# Fitting a minibinder to a pentatricopeptide repeat surface

A valine near the end of a target helix is the landmark of this site, with hydrophobic binder side chains gathered around it and a glycine-containing loop just beyond. It belongs to a pentatricopeptide repeat-containing protein from Rosaceae, and the sequence here may be a single domain of that protein.

Target: MEEKGCSPDDCTYNTIIRGFIHNKQTSRAMVLIQTMVEKGFSADASTTELIVNLLSKDEVDPTL

Starting minibinder, 86 residues: MSEEEKREAFRELMKMAKRIYRYYKENPEELLELEEEEEEELFEVAEELIDELFPGFTPRQLEGVRRLFREMLKAIRKKVKALAAS

Structure prediction before any mutation:
């Protein structure tokens, strides 16, 4: 049920980061991304796509 | 690096990605015309800027930042190509 080939630390960081992004807690997501990278882990493809969507969403925001 | 300096460096990294995305969104033909060798050369320039943004990072930490940025550029390319095709 678990152990789909990802390390626990990689899975944990990426899952929580995606949760924060989906919950619109982007500042917390960015802090956790920084922490993940500092520890030597990487964003997976799904998380990276969400990060880029945040960049484009901020650009389209009319209240900018 | 202090924690504040690290946060600022990551903000600058995200600003770099946002500027690249905006540029290619507005000029998709330039991205579509890039060969893989040219794209790699542009990334090598970005790596130098990343190293300067994170002067207190170890080589392992720098590699992690570079990998994140490279994955962001791949996602940007994919998104711009999808927008240009529609």
């Amino acid at each position: 049920m678990e152990e789909k080939g990802c390390s626990p630390d990689d899975c944990t960081y990426n899952t929580i980061i995606r949760g924060f992004i989906h919950n619109k807690q982007t500042s917390r997501a960015m802090v956790l991304i920084q922490t993940m990278v500092e520890k030597g882990f990487s964003a997976d493809a799904s998380t990276t796509e969400l990060i880029v969507n945040l960049l484009s969403k901020d650009e389209v925001d009319p209240t900018l | 690096m202090s924690e504040e300096e690290k946060r600022e460096a990551f903000r600058e990294l995200m600003k770099m990605a946002k500027r690249i995305y905006r540029y290619y969104k507005e000029n998709p033909e330039e991205l579509l015309e890039l060969e893989e060798e040219e794209e790699e050369e542009l990334f090598e320039v970005a790596e130098e800027l990343i190293d300067e943004l994170f002067p207190g990072f170890t080589p392992r930490q720098l590699e992690g930042v570079r990998r994140l940025f490279r994955e962001m550029l791949k996602a940007i390319r994919k998104k711009v190509k999808a927008l240009a095709a529609s």

The structures are computed rather than measured, so every effect on binding should be read as a prediction.

At the start, binder helix 4 lays V65 and L68 against that valine, target V37, and continues across target T48 and V52. Binder helix 1 runs alongside, with F10 against target Q34 and V37. Each trial mutates the incumbent, the best binder so far, and its mutations are carried forward only if they improve on it.

## Trial 1: I76M and K79R

I76M with K79R is predicted to be neutral, and the starting design remains the incumbent. Methionine covers target V52 as isoleucine does. The arginine keeps the hydrogen bond to target N53 and adds a salt bridge to target E49, but binder K78 loses its own bridge to that glutamate. This looks like an exchange of partners with little net gain.

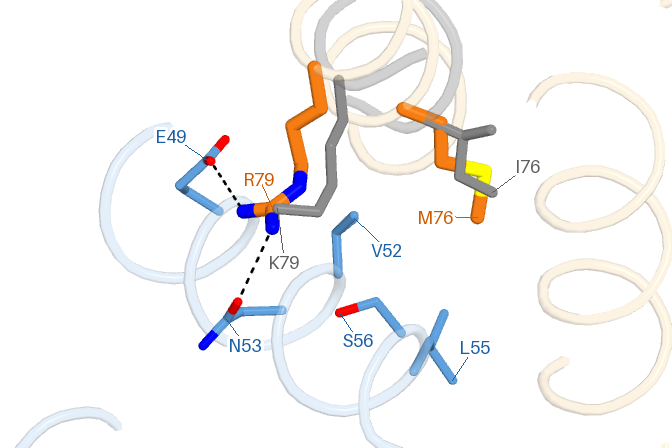
K79R and I76M beside target E49, V52 and N53, with old side chains gray, new ones orange and target residues blue. Each close-up shows one of several predicted models, with close polar atoms joined by dashes; the discussion ignores those that don't recur across predictions.

## Trial 2: E39F and T58S

E39F and T58S are predicted to be harmless, but bring no improvement and are not kept. Binder position 39 is on helix 3 and position 58 is in a loop, and neither engages the target consistently before or after. Binder R11 comes to rest against target T63, to no evident advantage.

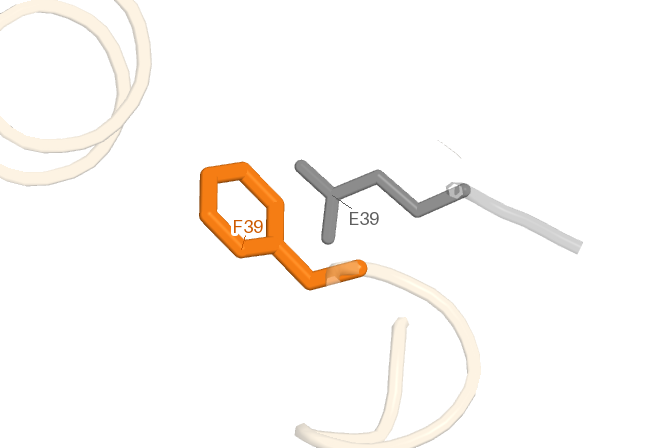
E39F, with no target residue near enough to be drawn.

## Trial 3: L68V and A75L

Together, L68V and A75L are predicted to be severely damaging, and both are discarded. In the incumbent, these helix 4 residues meet the target directly, L68 at target V37 and A75 at target T48 and V52. The variant cannot be placed reliably. Shortening one side chain while enlarging another on the same face may stop the helix lying flat, though either could be responsible alone.

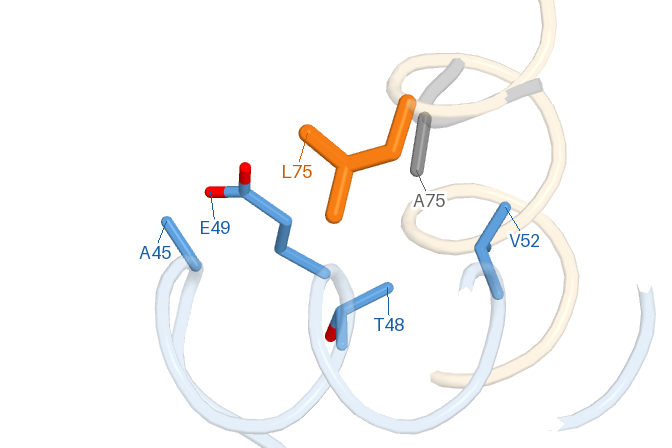
A75L with target A45, T48, E49 and V52.

## Trial 4: K6R and R67V

K6R with R67V is predicted to be tolerated, leaving the incumbent in place. On helix 1, R6 still leans on target E38 but lacks the lysine's salt bridge. On helix 4, V67 replaces a hydrogen bond to target S42 with simple packing. Neither polar interaction seems essential.

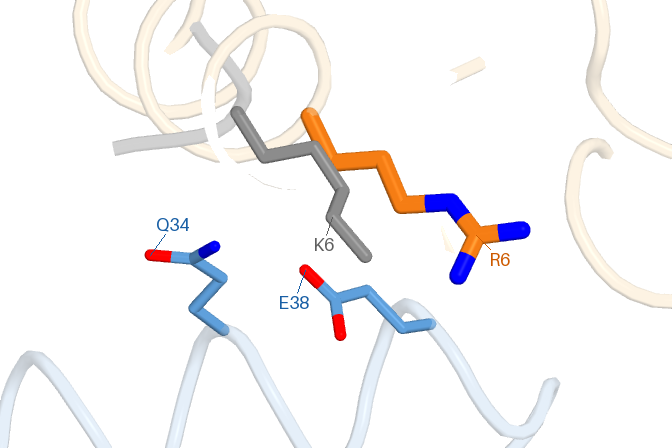
K6R near target Q34 and E38.

## Trial 5: F10H and R60S

The combination of F10H and R60S is computed to be unfavorable and is dropped. On helix 1, histidine keeps the contact with target Q34 but loses target V37, as does binder L68. At the start of helix 4, serine gives up the arginine's hydrogen bond to the target K39 backbone and only grazes target G40. A more polar ring may suit this patch poorly, but the lost hydrogen bond could also contribute.

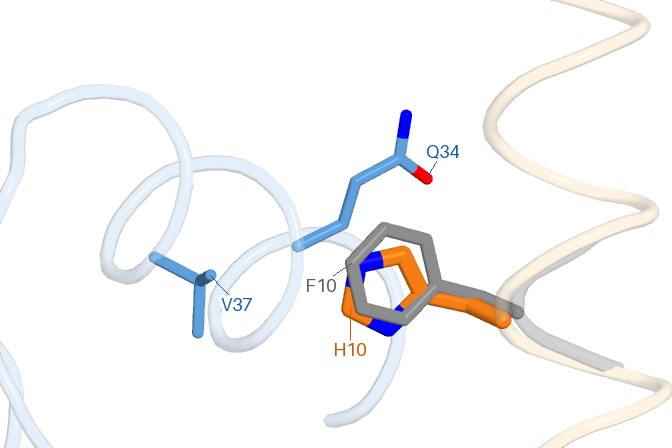
F10H with target Q34 and V37.

## Trial 6: E3M and Q61S

E3M plus Q61S is predicted to be neutral, so neither is retained. Methionine removes a negative charge on helix 1 that sits close to target E38, without forming a lasting contact. On helix 4, serine reproduces the glutamine's packing against target E38 and its hydrogen bond to that backbone, which probably explains why the shorter side chain suffices.

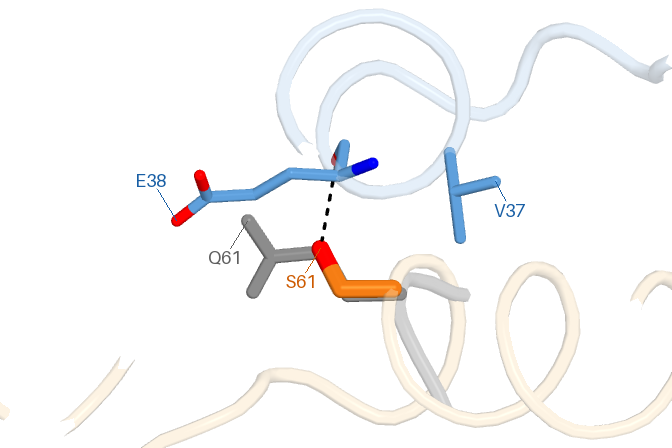
Q61S beside target V37 and E38.

## Trial 7: E3S, K18Y and R22D

E3S, K18Y and R22D, all on helix 1, are predicted to be harmful as a set, and the incumbent stands. Tyrosine lies against target L55 as the lysine does, serine removes the like charge near target E38, and binder position 22 has no stable contact either way. These contacts do not explain the loss. One possibility is that removing positive charge and adding an aspartate suits the nearby acidic target loop poorly.

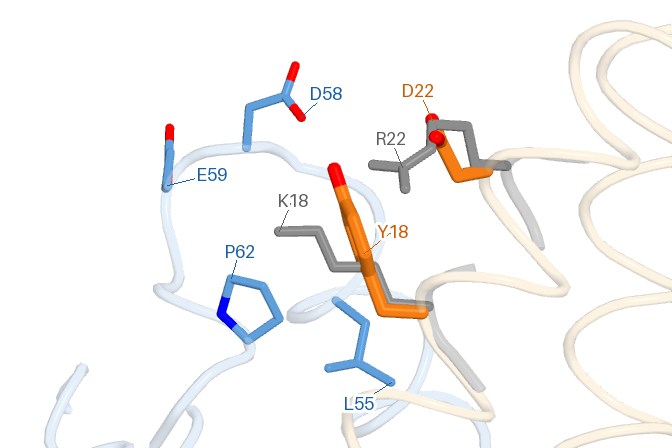
K18Y and R22D with target L55, D58, E59 and P62.

## Trial 8: E3R and G64S

E3R with G64S is predicted to be beneficial, and this variant becomes the incumbent. Where the helix 4 glycine hardly reaches target V37, serine packs against target V37 and G40 and hydrogen bonds to the backbone of target G40 and F41. The backbones of binder S64 and L68 also bond to target S42.

Binder R3 has no persistent contact, but removes the like charge near target E38, while binder K6 loses its salt bridge there. The closer fit against the target loop is the more visible explanation, although the two mutations are not separated.

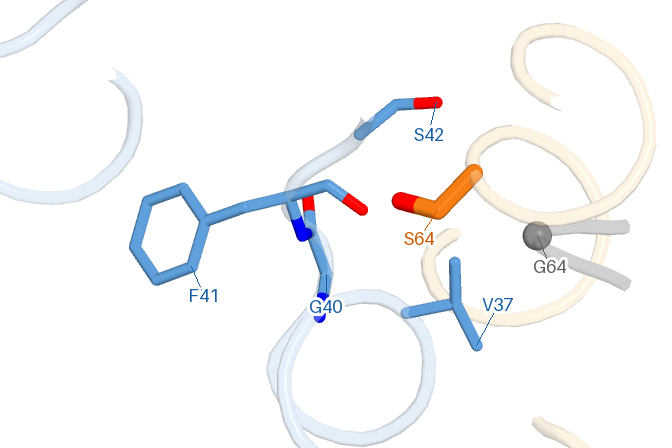
G64S against target V37, G40, F41 and S42.

## Trial 9: S64G and V65G

S64G and V65G are predicted to be strongly deleterious and are rejected. Both glycines merely brush target V37, and the serine's hydrogen bonds to the target loop disappear. So do the bonds from binder Q61 to target E38 and from binder L68 to target S42. Adjacent glycines remove packing surface and probably loosen helix 4 as well.

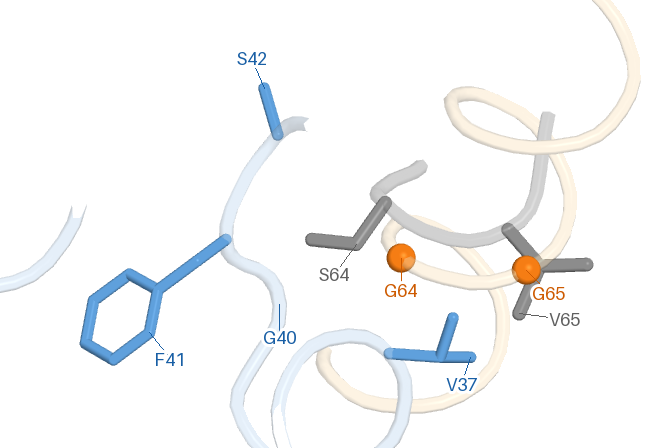
S64G and V65G with target V37, G40, F41 and S42.

## Trial 10: M72S, I76N and K79F

M72S, I76N and K79F are together computed to be highly unfavorable, so the incumbent is unchanged. In its helix 4, M72 covers target T48 and V52, I76 also meets target V52, and K79 hydrogen bonds to target N53. The variant has no trustworthy bound arrangement. It plausibly suffers from reversed chemistry, with polar groups facing a valine and an aromatic ring replacing a hydrogen bond donor.

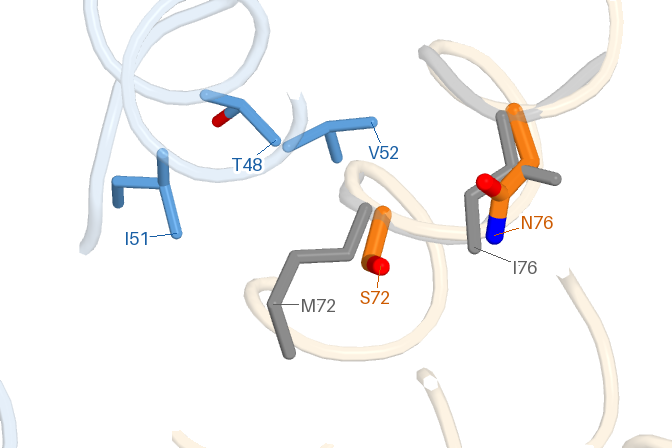
M72S and I76N, laid onto the earlier design's pose, with target T48, I51 and V52.

## Trial 11: Q61R and L68H

Q61R with L68H is predicted to be very harmful and is set aside. The incumbent's Q61 bonds to the target E38 backbone, and its L68 rests on target V37. The variant's position is too uncertain to assign new contacts. Burying a polar imidazole beside the valine is a likely cost, though the arginine may share the blame.

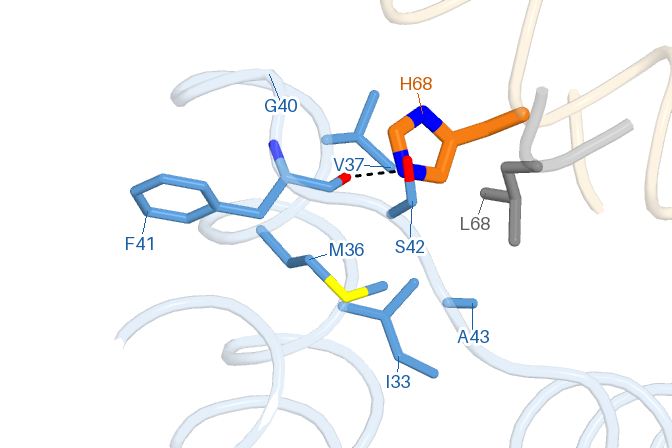
L68H among target I33, M36, V37 and the loop from G40 to A43.

## Trial 12: R60T and S64W

R60T and S64W are predicted to be badly damaging, and neither survives. In the incumbent, both binder residues touch target G40, with S64 tucked against the loop backbone. No dependable complex emerges for the variant. A space that accommodates serine so closely probably has no room for an indole.

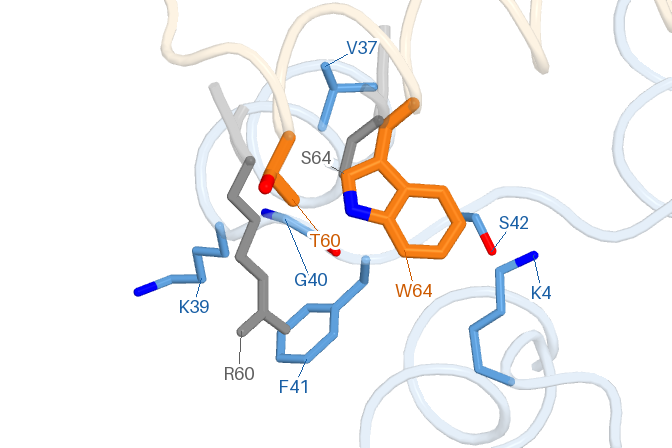
S64W and R60T near target V37, K39, G40, F41 and S42.

## Trial 13: A17P and S64H

A17P with S64H is computed to be very unfavorable and is not adopted. Histidine touches target G40 but loses the serine's hydrogen bonds and its packing on target V37. Binder R60, Q61 and L68 also lose contacts, as though the ring were propping helix 4 away. The proline makes fuller contact with target L55 than alanine does, but may distort helix 1.

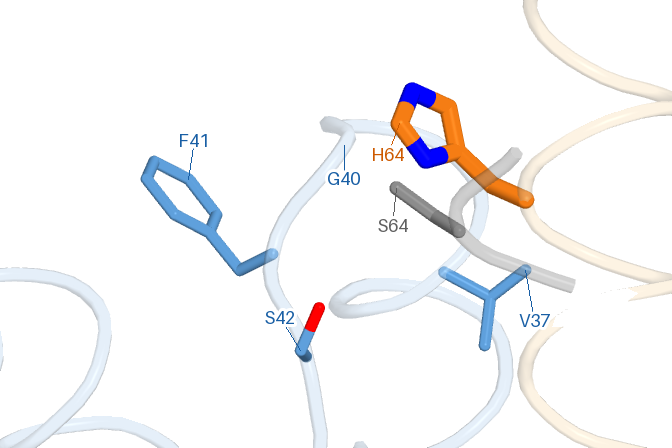
S64H with target V37, G40, F41 and S42.

## Trial 14: R60Q and L68I

R60Q and L68I are predicted to be strongly deleterious, and the incumbent holds. Glutamine scarcely reaches target G40, where the arginine packs. Isoleucine contacts target V37, S42 and A43, yet the backbone hydrogen bonds from binder positions 64 and 68 to target S42 are both lost. Branching close to the backbone may shift the helix, which would also fit the L68V variant, but neither substitution is tested alone.

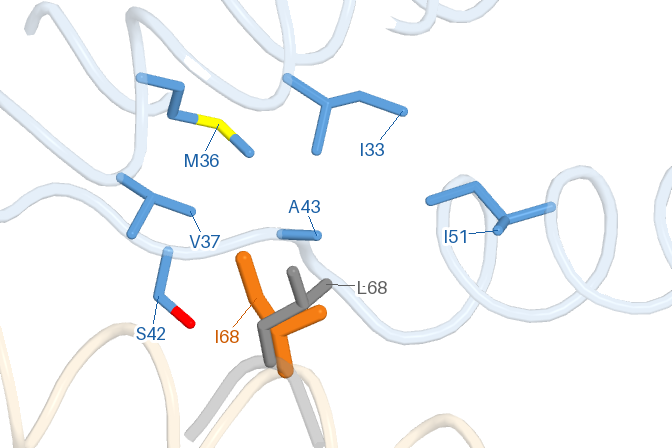
L68I among target I33, M36, V37, S42, A43 and I51.

## Trial 15: K15L and S64A

K15L with S64A is predicted to be advantageous, and both enter the incumbent. Alanine preserves the packing on target V37 and G40 and the backbone bond to target S42. It gives up the serine's bonds to the target G40 and F41 backbone, so these appear dispensable. A methyl group may fill the space adequately while favoring the helix. Binder L15, on helix 1, has no regular target contact but could contribute indirectly, and nearby K18 regains its contact with target L55.

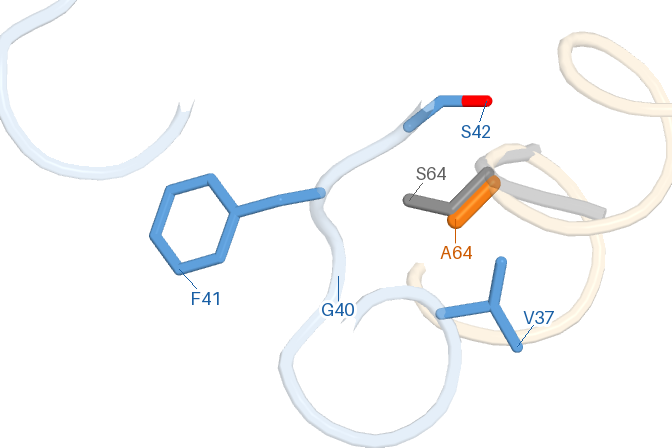
S64A against target V37, G40, F41 and S42.

## Trial 16: K18R, E26D and F43A

K18R, E26D and F43A are predicted to be helpful together, giving a new incumbent. Where the helix 1 lysine simply rests against target L55, arginine hydrogen bonds to the backbone of target L55 and V60. Its guanidinium group is well suited to bridging exposed carbonyls at a helix end. Binder positions 26 and 43 form no stable target contacts before or after, so R18 is the likeliest contributor, though effects on the binder's fold cannot be excluded.

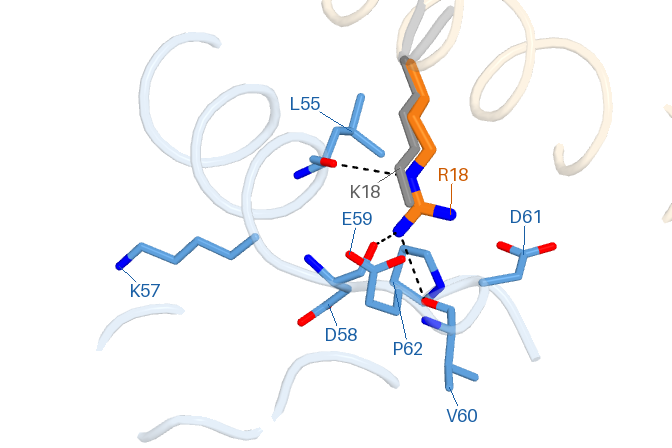
K18R beside target L55 and the stretch from K57 to P62.

## Trial 17: R3T and R11N

R3T with R11N is predicted to be harmful, and both arginines stay. In the incumbent's helix 1, R11 forms a salt bridge with target D61 and lies against target T63. Asparagine instead touches target L64, and binder R18 loses its bond to target V60. Binder position 3 has no consistent partner in either form, so a looser hold on the target's acidic tail is the more likely cause.

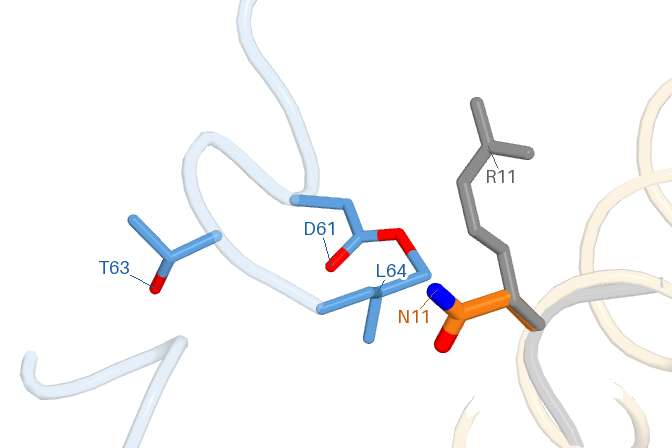
R11N with target D61, T63 and L64.

## The best design and what the target wants

The best design is the incumbent from trial 16, carrying E3R, K15L, K18R, E26D, F43A and G64A. Relative to the start, this set is computed to be strongly favorable, and the interface is modeled with confidence.

Final sequence: MSREEKREAFRELMLMARRIYRYYKDNPEELLELEEEEEEELAEVAEELIDELFPGFTPRQLEAVRRLFREMLKAIRKKVKALAAS

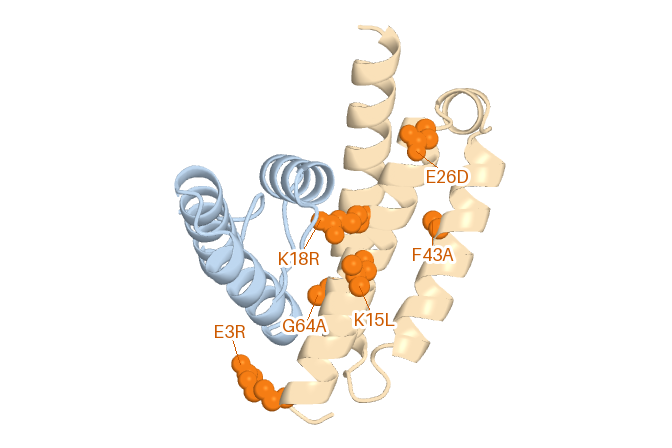
The whole final complex, with the target pale blue, the binder pale orange and side chains that differ from the start as orange spheres.

The predictions favor a binder whose helix 4 sits close against target V37 and the loop from G40 to S42. That calls for a small side chain at binder position 64, alanine or serine, supported by valine at 65 and leucine at 68, with backbone hydrogen bonds to target S42. At binder position 61, either glutamine or serine can bond to the target E38 backbone. Farther along, the favored binder keeps hydrophobic M72 and I76 and a small A75 over target T48 and V52, with basic residues at 78 and 79 facing target E49 and N53.

On helix 1, the predictions favor F10 against target M30, I33 and Q34, and M14 against target L55. Arginines at binder positions 11 and 18 reach target D61 and the backbone of target L55 and V60, respectively.

The changes to avoid are bulky rings at binder position 64, paired glycines at 64 and 65, β-branched or polar residues at 68, polar replacements at 10, 72 and 76, and loss of positive charge facing the target's acidic tail. Each warning is inferred from mutations made in combination, and the best supported concern positions 64 and 68, where different variants point the same way.